The target was a cupin domain-containing protein from Actinomycetota.

Target sequence: MTFVEESPERLVMDVVWPRPGHRAAEHVHPSQEERWTVLEGRAAFAIGGVEHEAGPGETVVAPAGVRHLAWNPTDAPVRLRVELAPALRWRSFVERLFAGEDPVALLAEFADEVRRP

Starting nanobody, numbered sequentially along the chain: QVQLVESGGGVVQPGRSLRLSCAASGSTSRIWVMGWYRQAPGKQRELVASINLLVGRLNYADSVKGRFTISRDNSKNTMYLQMNSLKPEDTAVYYCYAATSNGNLYNLVASEIYWGQGTQVTVSS

A model of the two together, with the target as the first chain:
């Protein structure tokens, strides 16, 4: 994961999903829109229960408050640009999670930004 | 699935020690965090200590730093909490927990959290 851009208005990250399967549990951002632009490969999404597939150059949007799930449906790597708007404290959440802080405590602290559906 | 069984709770006087154990069984190979939460009557459940097994980081609540030590025996799939210098404020039900990963969740959110049934610790004169 690489942070590309950060301002109060949005956070932009590039991620690679090297293998097939789900890359996050289904979740909701109560106050953030999440966008995925496929840079390489193909990705699949469920947005409010409606499934989409996307290839290079295509964008999928999960509006704020709408549950969503994403995965790599293929045997090839997927590279994505992910945007969250507004940024809120999301970079801090991700950095602290990868630094090894307790995930249960982090989810409770960030409950206004990410929840299970 | 993962099953967690706590043991080692009890009633002790202030200043004494207890050692809690948490035995994990079932599909334990995907556990990436293990730890302890506690809940006192009328309060929210709070983190006591945890081990992040992916990066080797230990996490402690400020209220227990220097008094409690979390450790793990990989050969037995058992986690321990050594609780020294116990205070009345440590009185609570202590819950073991484990977080599992489906191999892909270092992106954002742990997919499954398992909890034990809890063990009572009471510190009173």
């Amino acid at each position: 994961m690489t942070f590309v851009e950060e301002s109060p208005e949005r956070l932009v990250m590039d991620v690679v999903w090297p293998r097939p399967g789900h890359r996050a549990a289904e979740h909701v951002h109560p106050s953030q829109e999440e966008r995925w632009t496929v840079l390489e490969g193909r990705a699949a999404f469920a947005i409010g229960g409606v499934e989409h597939e996307a290839g290079p150059g295509e964008t999928v949007v999960a509006p704020a408050g709408v549950r969503h799930l994403a995965w790599n449906p293929t045997d090839a790597p997927v590279r994505l640009r992910v945007e969250l708007a507004p940024a809120l404290r999301w970079r801090s959440f991700v950095e602290r999670l990868f630094a090894g802080e307790d995930p249960v405590a982090l989810l409770a602290e960030f409950a206004d930004e990410v929840r299970r559906p | 699935q993962v099953q967690l069984v706590e043991s080692g709770g009890g009633v002790v006087q202030p200043g004494r020690s207890l050692r809690l154990s948490c035995a994990a069984s079932g599909s334990t190979s995907r556990i990436w965090v293990m730890g302890w939460y506690r809940q006192a009557p009328g309060k929210q459940r709070e983190l006591v200590a945890s081990i992040n097994l992916l990066v080797g980081r230990l996490n402690y609540a400020d209220s227990v730093k220097g008094r409690f030590t979390i450790s793990r025996d990989n050969s037995k799939n058992t986690m321990y909490l050594q609780m020294n210098s116990l205070k009345p404020e440590d009185t609570a039900v202590y819950y073991c927990y484990a977080a599992t990963s489906n191999g892909n969740l270092y992106n954002l959110v742990a997919s499954e959290i398992y909890w034990g049934q809890g063990t009572q610790v009471t510190v009173s004169s």

All structures and binding outcomes here were predicted by computation, not measured.

## Design 1: position 105

Changing the binder's leucine 105 to phenylalanine left predicted affinity about the same. Neither side chain at this CDR3 position made steady contact with the target, so the aromatic ring apparently had little to add. The starting design remained the template.

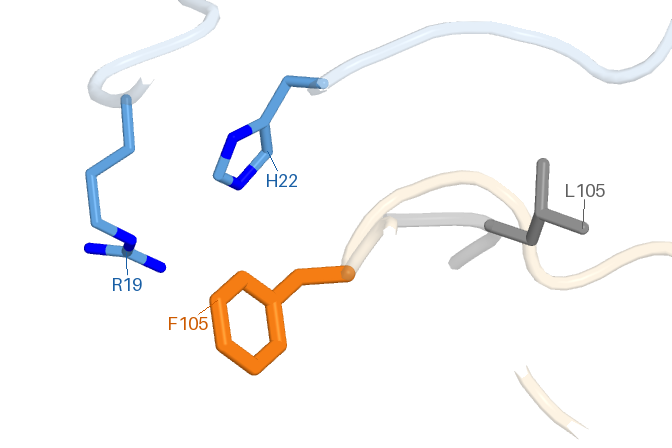
Leucine 105 to phenylalanine near the target's Arg19 and His22, with the old side chain gray, the new one orange and target residues blue. In every panel, a dashed line is a polar contact in that particular model; only those that persist from model to model count as bonds in the text.

## Design 2: positions 32 and 105

With tryptophan 32 to tyrosine in CDR1 and leucine 105 to valine in CDR3, computed binding went up. Trp32 had rested against the target's Pro103, which the smaller Tyr32 only grazed. Val105, unlike the leucine, reached the target's Phe98. That nonpolar contact may have helped, but neither replacement was tested alone. This design became the template.

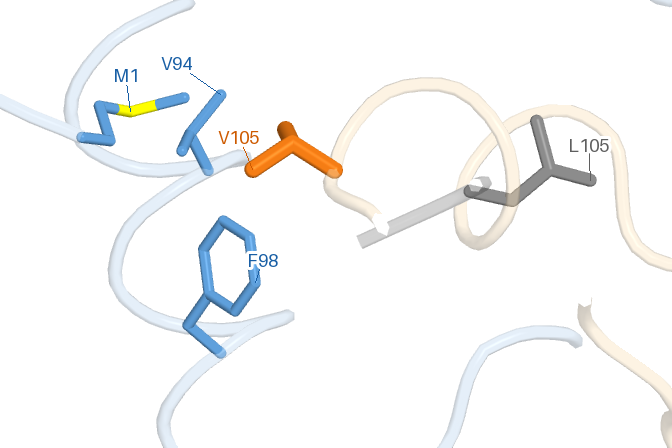
Leucine 105 to valine, with the target's Met1, Val94 and Phe98.

## Design 3: position 57

Replacing arginine 57 with leucine in CDR2 made predicted affinity far lower. The arginine had lain against the target's Gly100, and with leucine the binder could not be placed reliably. A long, positive side chain may suit this loop, where the target's acidic Glu101 and Asp102 follow. The template kept Arg57.

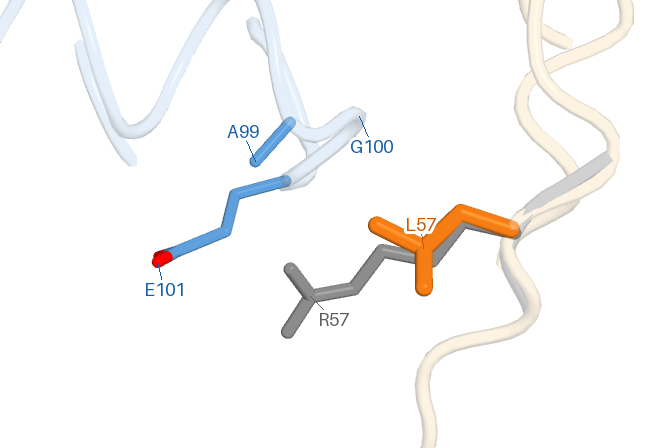
Arginine 57 to leucine, overlaid on the earlier pose beside the target's Ala99, Gly100 and Glu101.

## Design 4: positions 50 and 102

Serine 50 to asparagine in CDR2, paired with asparagine 102 to histidine in CDR3, left computed binding essentially level. Asn50 preserved the serine's hydrogen bond to the target's Asp102. The binder's Asn102 had only skimmed the target's Gly21 to Arg23, whereas His102 packed against Arg23 and Ala25 and bonded to Arg23 backbone to backbone.

Elsewhere, the binder gained contacts with the target's Ala99, Trp90 and His27 but lost hydrogen bonds to Ala105 and Arg116. Gains and losses may have cancelled, and neither replacement was kept.

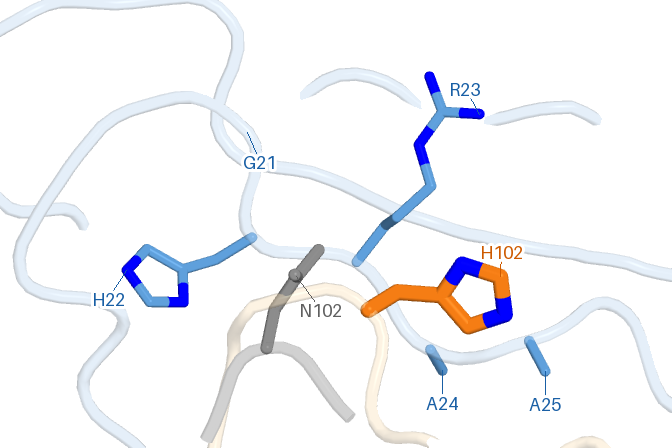
Asparagine 102 to histidine, with the target's Gly21 through Ala25.

## Design 5: position 113

The binder's isoleucine 113 to arginine caused the modelled interface to deteriorate sharply. Ile113, in CDR3, had packed against the target's Val104, and the arginine design yielded no dependable pose. A charged group was probably a poor substitute at this hydrophobic contact. Ile113 stayed.

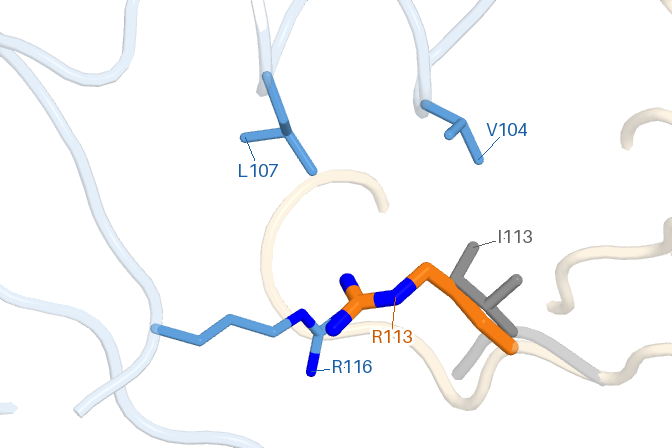
Isoleucine 113 to arginine, overlaid on the earlier pose with the target's Val104, Leu107 and Arg116.

## Design 6: position 104

After the replacement of asparagine 104 to aspartate in CDR3, predicted affinity was higher. Asn104 had only brushed the target's Trp17 and Arg23. The pose now shifted and Asp104 settled against Trp17. The binder's Tyr106 gained packing on the target's Pro18, while its Asn107 met Trp17 and hydrogen-bonded to the Ala70 backbone.

The target's nearby Arg19 might favor a negative charge, but no salt bridge appeared, so a better-seated loop seemed the likelier explanation. This became the template.

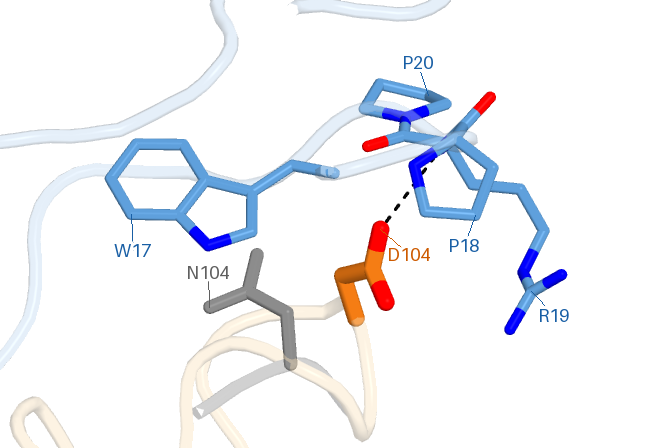
Asparagine 104 to aspartate, with the target's Trp17, Pro18, Arg19 and Pro20.

## Design 7: position 102

Computed binding went down with the binder's asparagine 102 to valine. In the template's new pose, Asn102 hydrogen-bonded to the backbone of the target's His22. Valine, lacking a polar group, only packed against that residue. The binder's Asp104 and Asn107 also lost their hold on the target's Trp17 and Ala70, suggesting that the asparagine steadied the loop. It was retained.

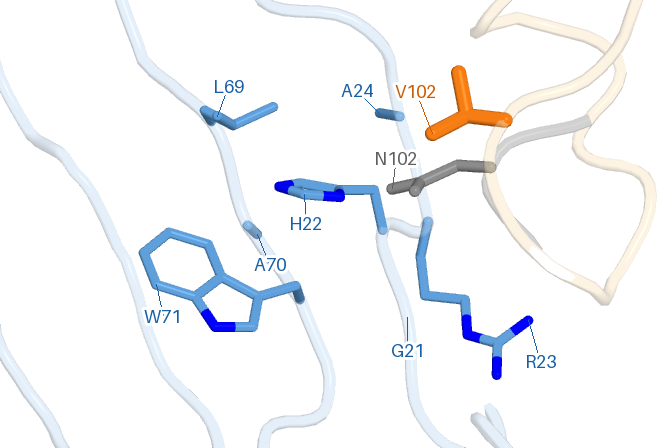
Asparagine 102 to valine, with the target's Gly21 through Ala24 and Leu69 through Trp71.

## Design 8: position 59

Shortening asparagine 59 to serine in CDR2 lowered predicted affinity. Asn59 had hydrogen-bonded to the backbone of the target's Gly100 and packed against Glu101. Serine, probably too short to reach, made no lasting contact. The binder's Ser50 also lost its bond to the target's Asp102, although its Ile113 picked up Pro103. The template was unchanged.

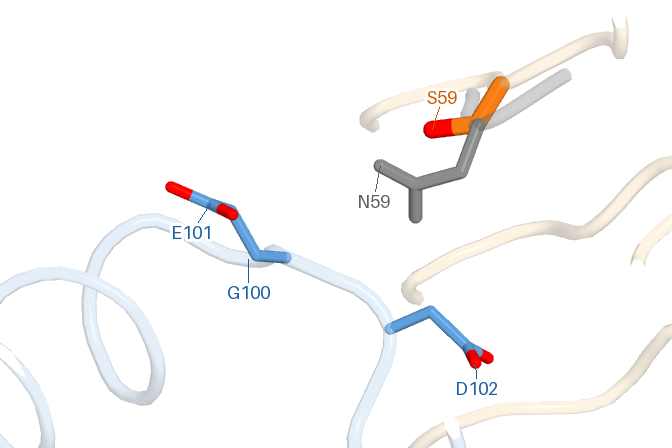
Asparagine 59 to serine, with the target's Gly100, Glu101 and Asp102.

## Design 9: position 102

The modelled interface deteriorated with the binder's asparagine 102 to leucine. Leu102 bonded to the target's His22 through its own backbone and packed against Arg23, but had no amide side chain to offer. The binder's Asp104, Tyr106 and Asn107 lost contacts with the target's Trp17, Pro18 and Ala70, respectively. As with valine, a nonpolar residue here seemed to unsettle the loop, and Asn102 stayed.

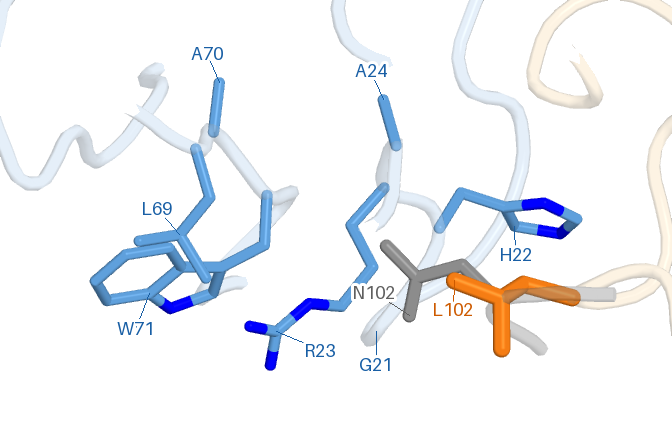
Asparagine 102 to leucine, with the target's Gly21 through Ala24 and Leu69 through Trp71.

## Design 10: position 108

Leucine 108 to isoleucine in CDR3 brought computed binding down. Both isomers packed against the target's Leu97 and Phe98, so the local contacts did not explain the decline. However, the binder's Asn102 lost its bond to the target's His22, and its Asp104 and Asn107 left Trp17. Branching closer to the backbone may have altered the loop's shape. The template kept leucine.

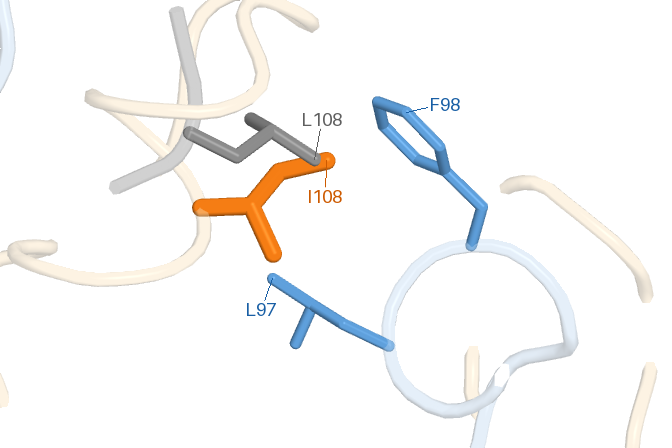
Leucine 108 to isoleucine, with the target's Leu97 and Phe98.

## Design 11: positions 59 and 107

Combining asparagine 59 to aspartate in CDR2 with asparagine 107 to arginine in CDR3 gave much lower predicted affinity. Asp59 lost the hydrogen bond to the target's Gly100 and hardly met the loop, perhaps repelled by Glu101 and Asp102. Arg107 gave up the asparagine's contacts with the target's Trp17 and Ala70, bonding instead to the backbone of Leu97 and Phe98.

The binder's Ser50, Asp104 and Leu108 also lost contacts, despite some new packing elsewhere. The effects of the two replacements could not be separated, and both were dropped.

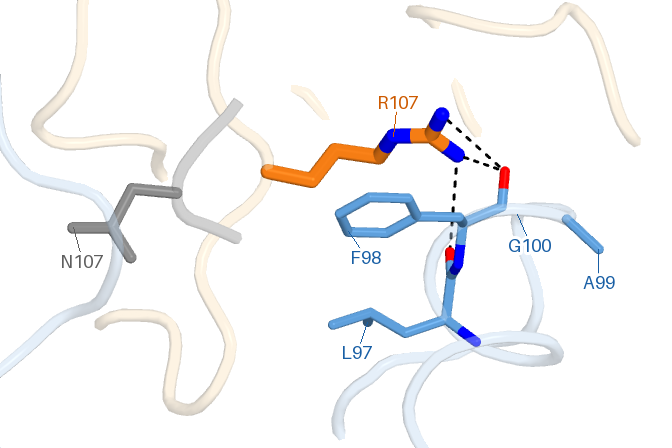
Asparagine 107 to arginine, with the target's Leu97 through Gly100.

## Design 12: position 101

The modelled interface improved with serine 101 to threonine in CDR3. Neither residue touched the target consistently, but the binder's Asn102 gained packing on the target's Gly21 and His22, and the backbone of its Tyr106 bonded to Trp17. The effect appeared indirect, with threonine's extra methyl group possibly restraining the loop in a useful shape. This became the template.

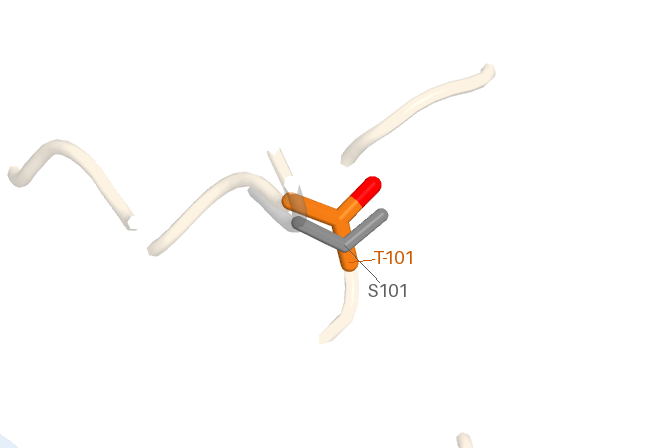
Serine 101 to threonine, with no target residue near enough to draw.

## Design 13: position 97

Predicted affinity was far lower for tyrosine 97 to aspartate, at the base of CDR3. Tyr97 had hydrogen-bonded to the target's Asp102 and packed against Val104. With aspartate, no reliable binding position emerged. It removed the ring and would have set one negative charge near another, either of which could explain the result. Tyr97 stayed.

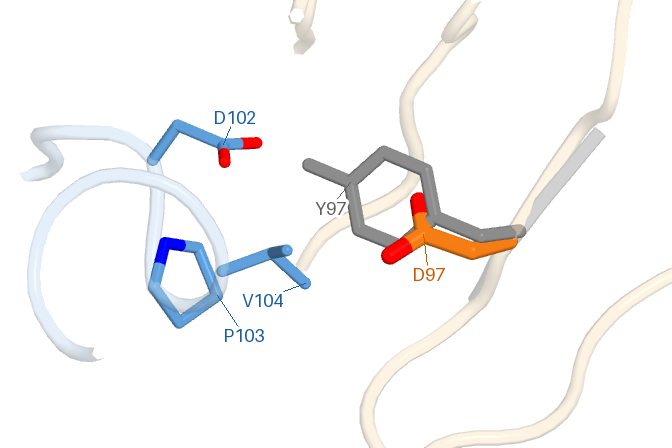
Tyrosine 97 to aspartate, overlaid on the earlier pose with the target's Asp102, Pro103 and Val104.

## Design 14: position 107

With the binder's asparagine 107 to valine, computed binding went down. Asn107 had packed against the target's Trp17 and bonded to the Ala70 backbone, whereas valine only grazed Arg23 and Leu97. The binder's Arg30 also let go of the target's His22. New polar contacts, including a salt bridge from the binder's Asp104 to the target's Arg19, apparently did not compensate. The template kept Asn107.

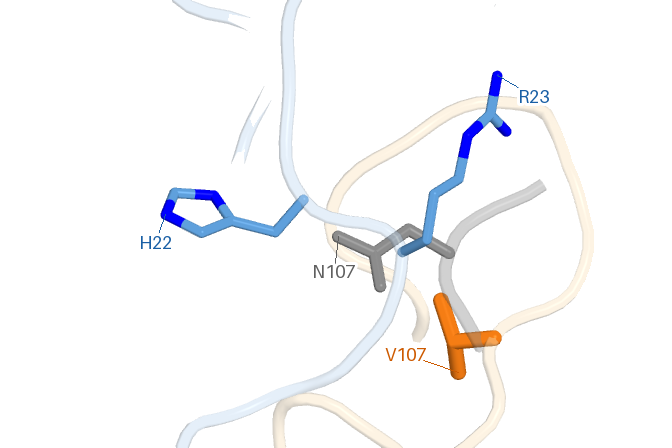
Asparagine 107 to valine, with the target's His22 and Arg23.

## Design 15: position 104

Reverting the binder's aspartate 104 to asparagine made the modelled interface deteriorate markedly. Asp104 had rested on the target's Trp17, while Asn104 bonded to the His22 backbone and packed against Arg23. The binder's Leu108 and Val109 formed new backbone bonds to the target's Arg23 and Ala25, but its Arg30 lost His22 and its Asn102 lost Gly21. Together with design 6, this suggested that aspartate favored a better loop arrangement. Asp104 was retained.

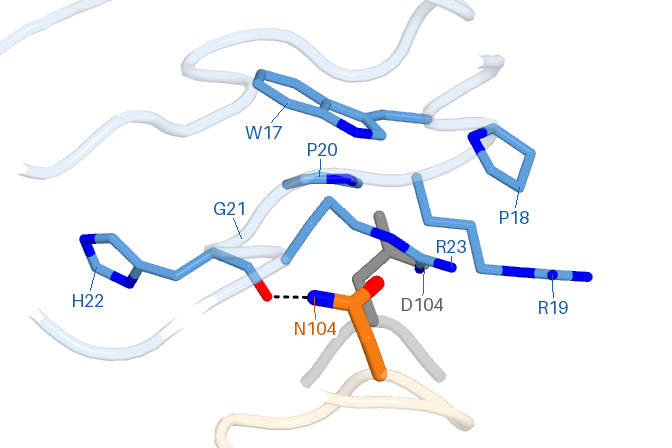
Aspartate 104 to asparagine, with the target's Trp17 through Arg23.

## Design 16: position 110

Enlarging alanine 110 to tryptophan in CDR3 resulted in lower predicted affinity. Alanine had lightly touched the target's Ala24, Ala25, Leu69 and Ala70, and tryptophan packed against His27, Leu69 and Ala70. Yet the binder's Tyr106 and Asn107 lost their hydrogen bonds to the target's Trp17 and Ala70, and its Asn102 left Gly21. The bulky ring probably displaced its neighbors, and the template kept alanine.

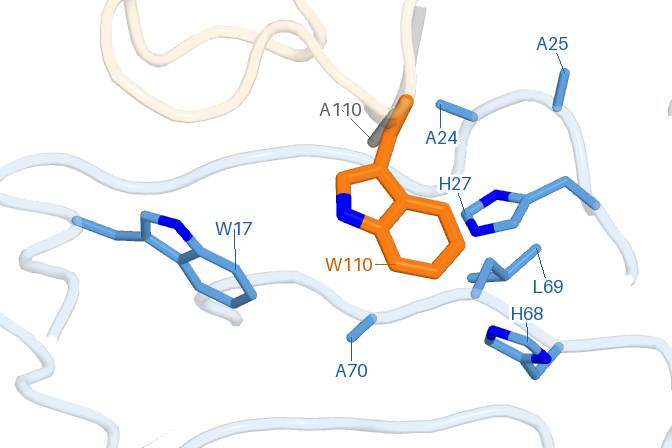
Alanine 110 to tryptophan, with target residues including Trp17, His27, Leu69 and Ala70.

## What the predictions favored

Design 12 was the best overall, with far higher predicted affinity than the start and a confidently modelled interface. It carried tryptophan 32 to tyrosine, serine 101 to threonine, asparagine 104 to aspartate and leucine 105 to valine.

Final sequence: QVQLVESGGGVVQPGRSLRLSCAASGSTSRIYVMGWYRQAPGKQRELVASINLLVGRLNYADSVKGRFTISRDNSKNTMYLQMNSLKPEDTAVYYCYAATTNGDVYNLVASEIYWGQGTQVTVSS

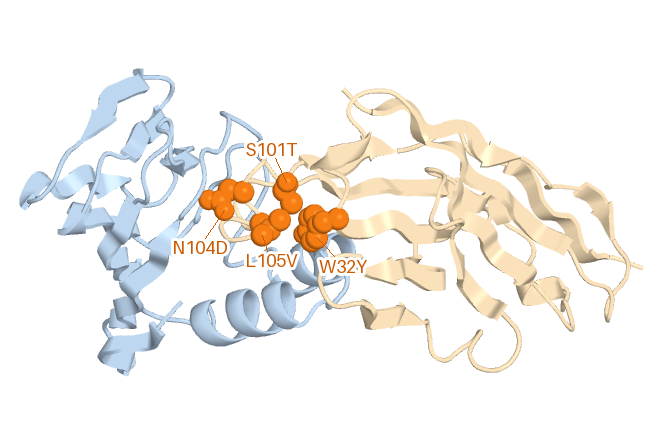
The final complex, with the target pale blue, the binder pale orange and side chains that differ from the start as orange spheres.

Around the target's Gly100 to Val104, the predictions favored hydrogen-bond donors beside nonpolar packing. The binder's Tyr37, Ser50 and Tyr97 bonded to the target's Asp102, its long Arg57 and neutral Asn59 met the Gly100 loop, and its tyrosines and Ile113 covered Val104.

Along the target's Trp17 to His22 and at Ala70, they favored compact polar side chains on CDR3: Asn102, Asp104 and Asn107, apparently supported by Thr101. Leucine suited binder position 108, against the target's Leu97 and Phe98, and a small residue suited position 110.

The replacements to avoid in the binder were leucine at 57, serine at 59, charge at the hydrophobic contacts of 97 and 113, aliphatic residues at 102 or 107, asparagine at 104, isoleucine at 108 and bulk at 110. The predictions generally favored keeping CDR3 seated against the target's Trp17, His22 and Ala70 over adding contacts that disturbed it.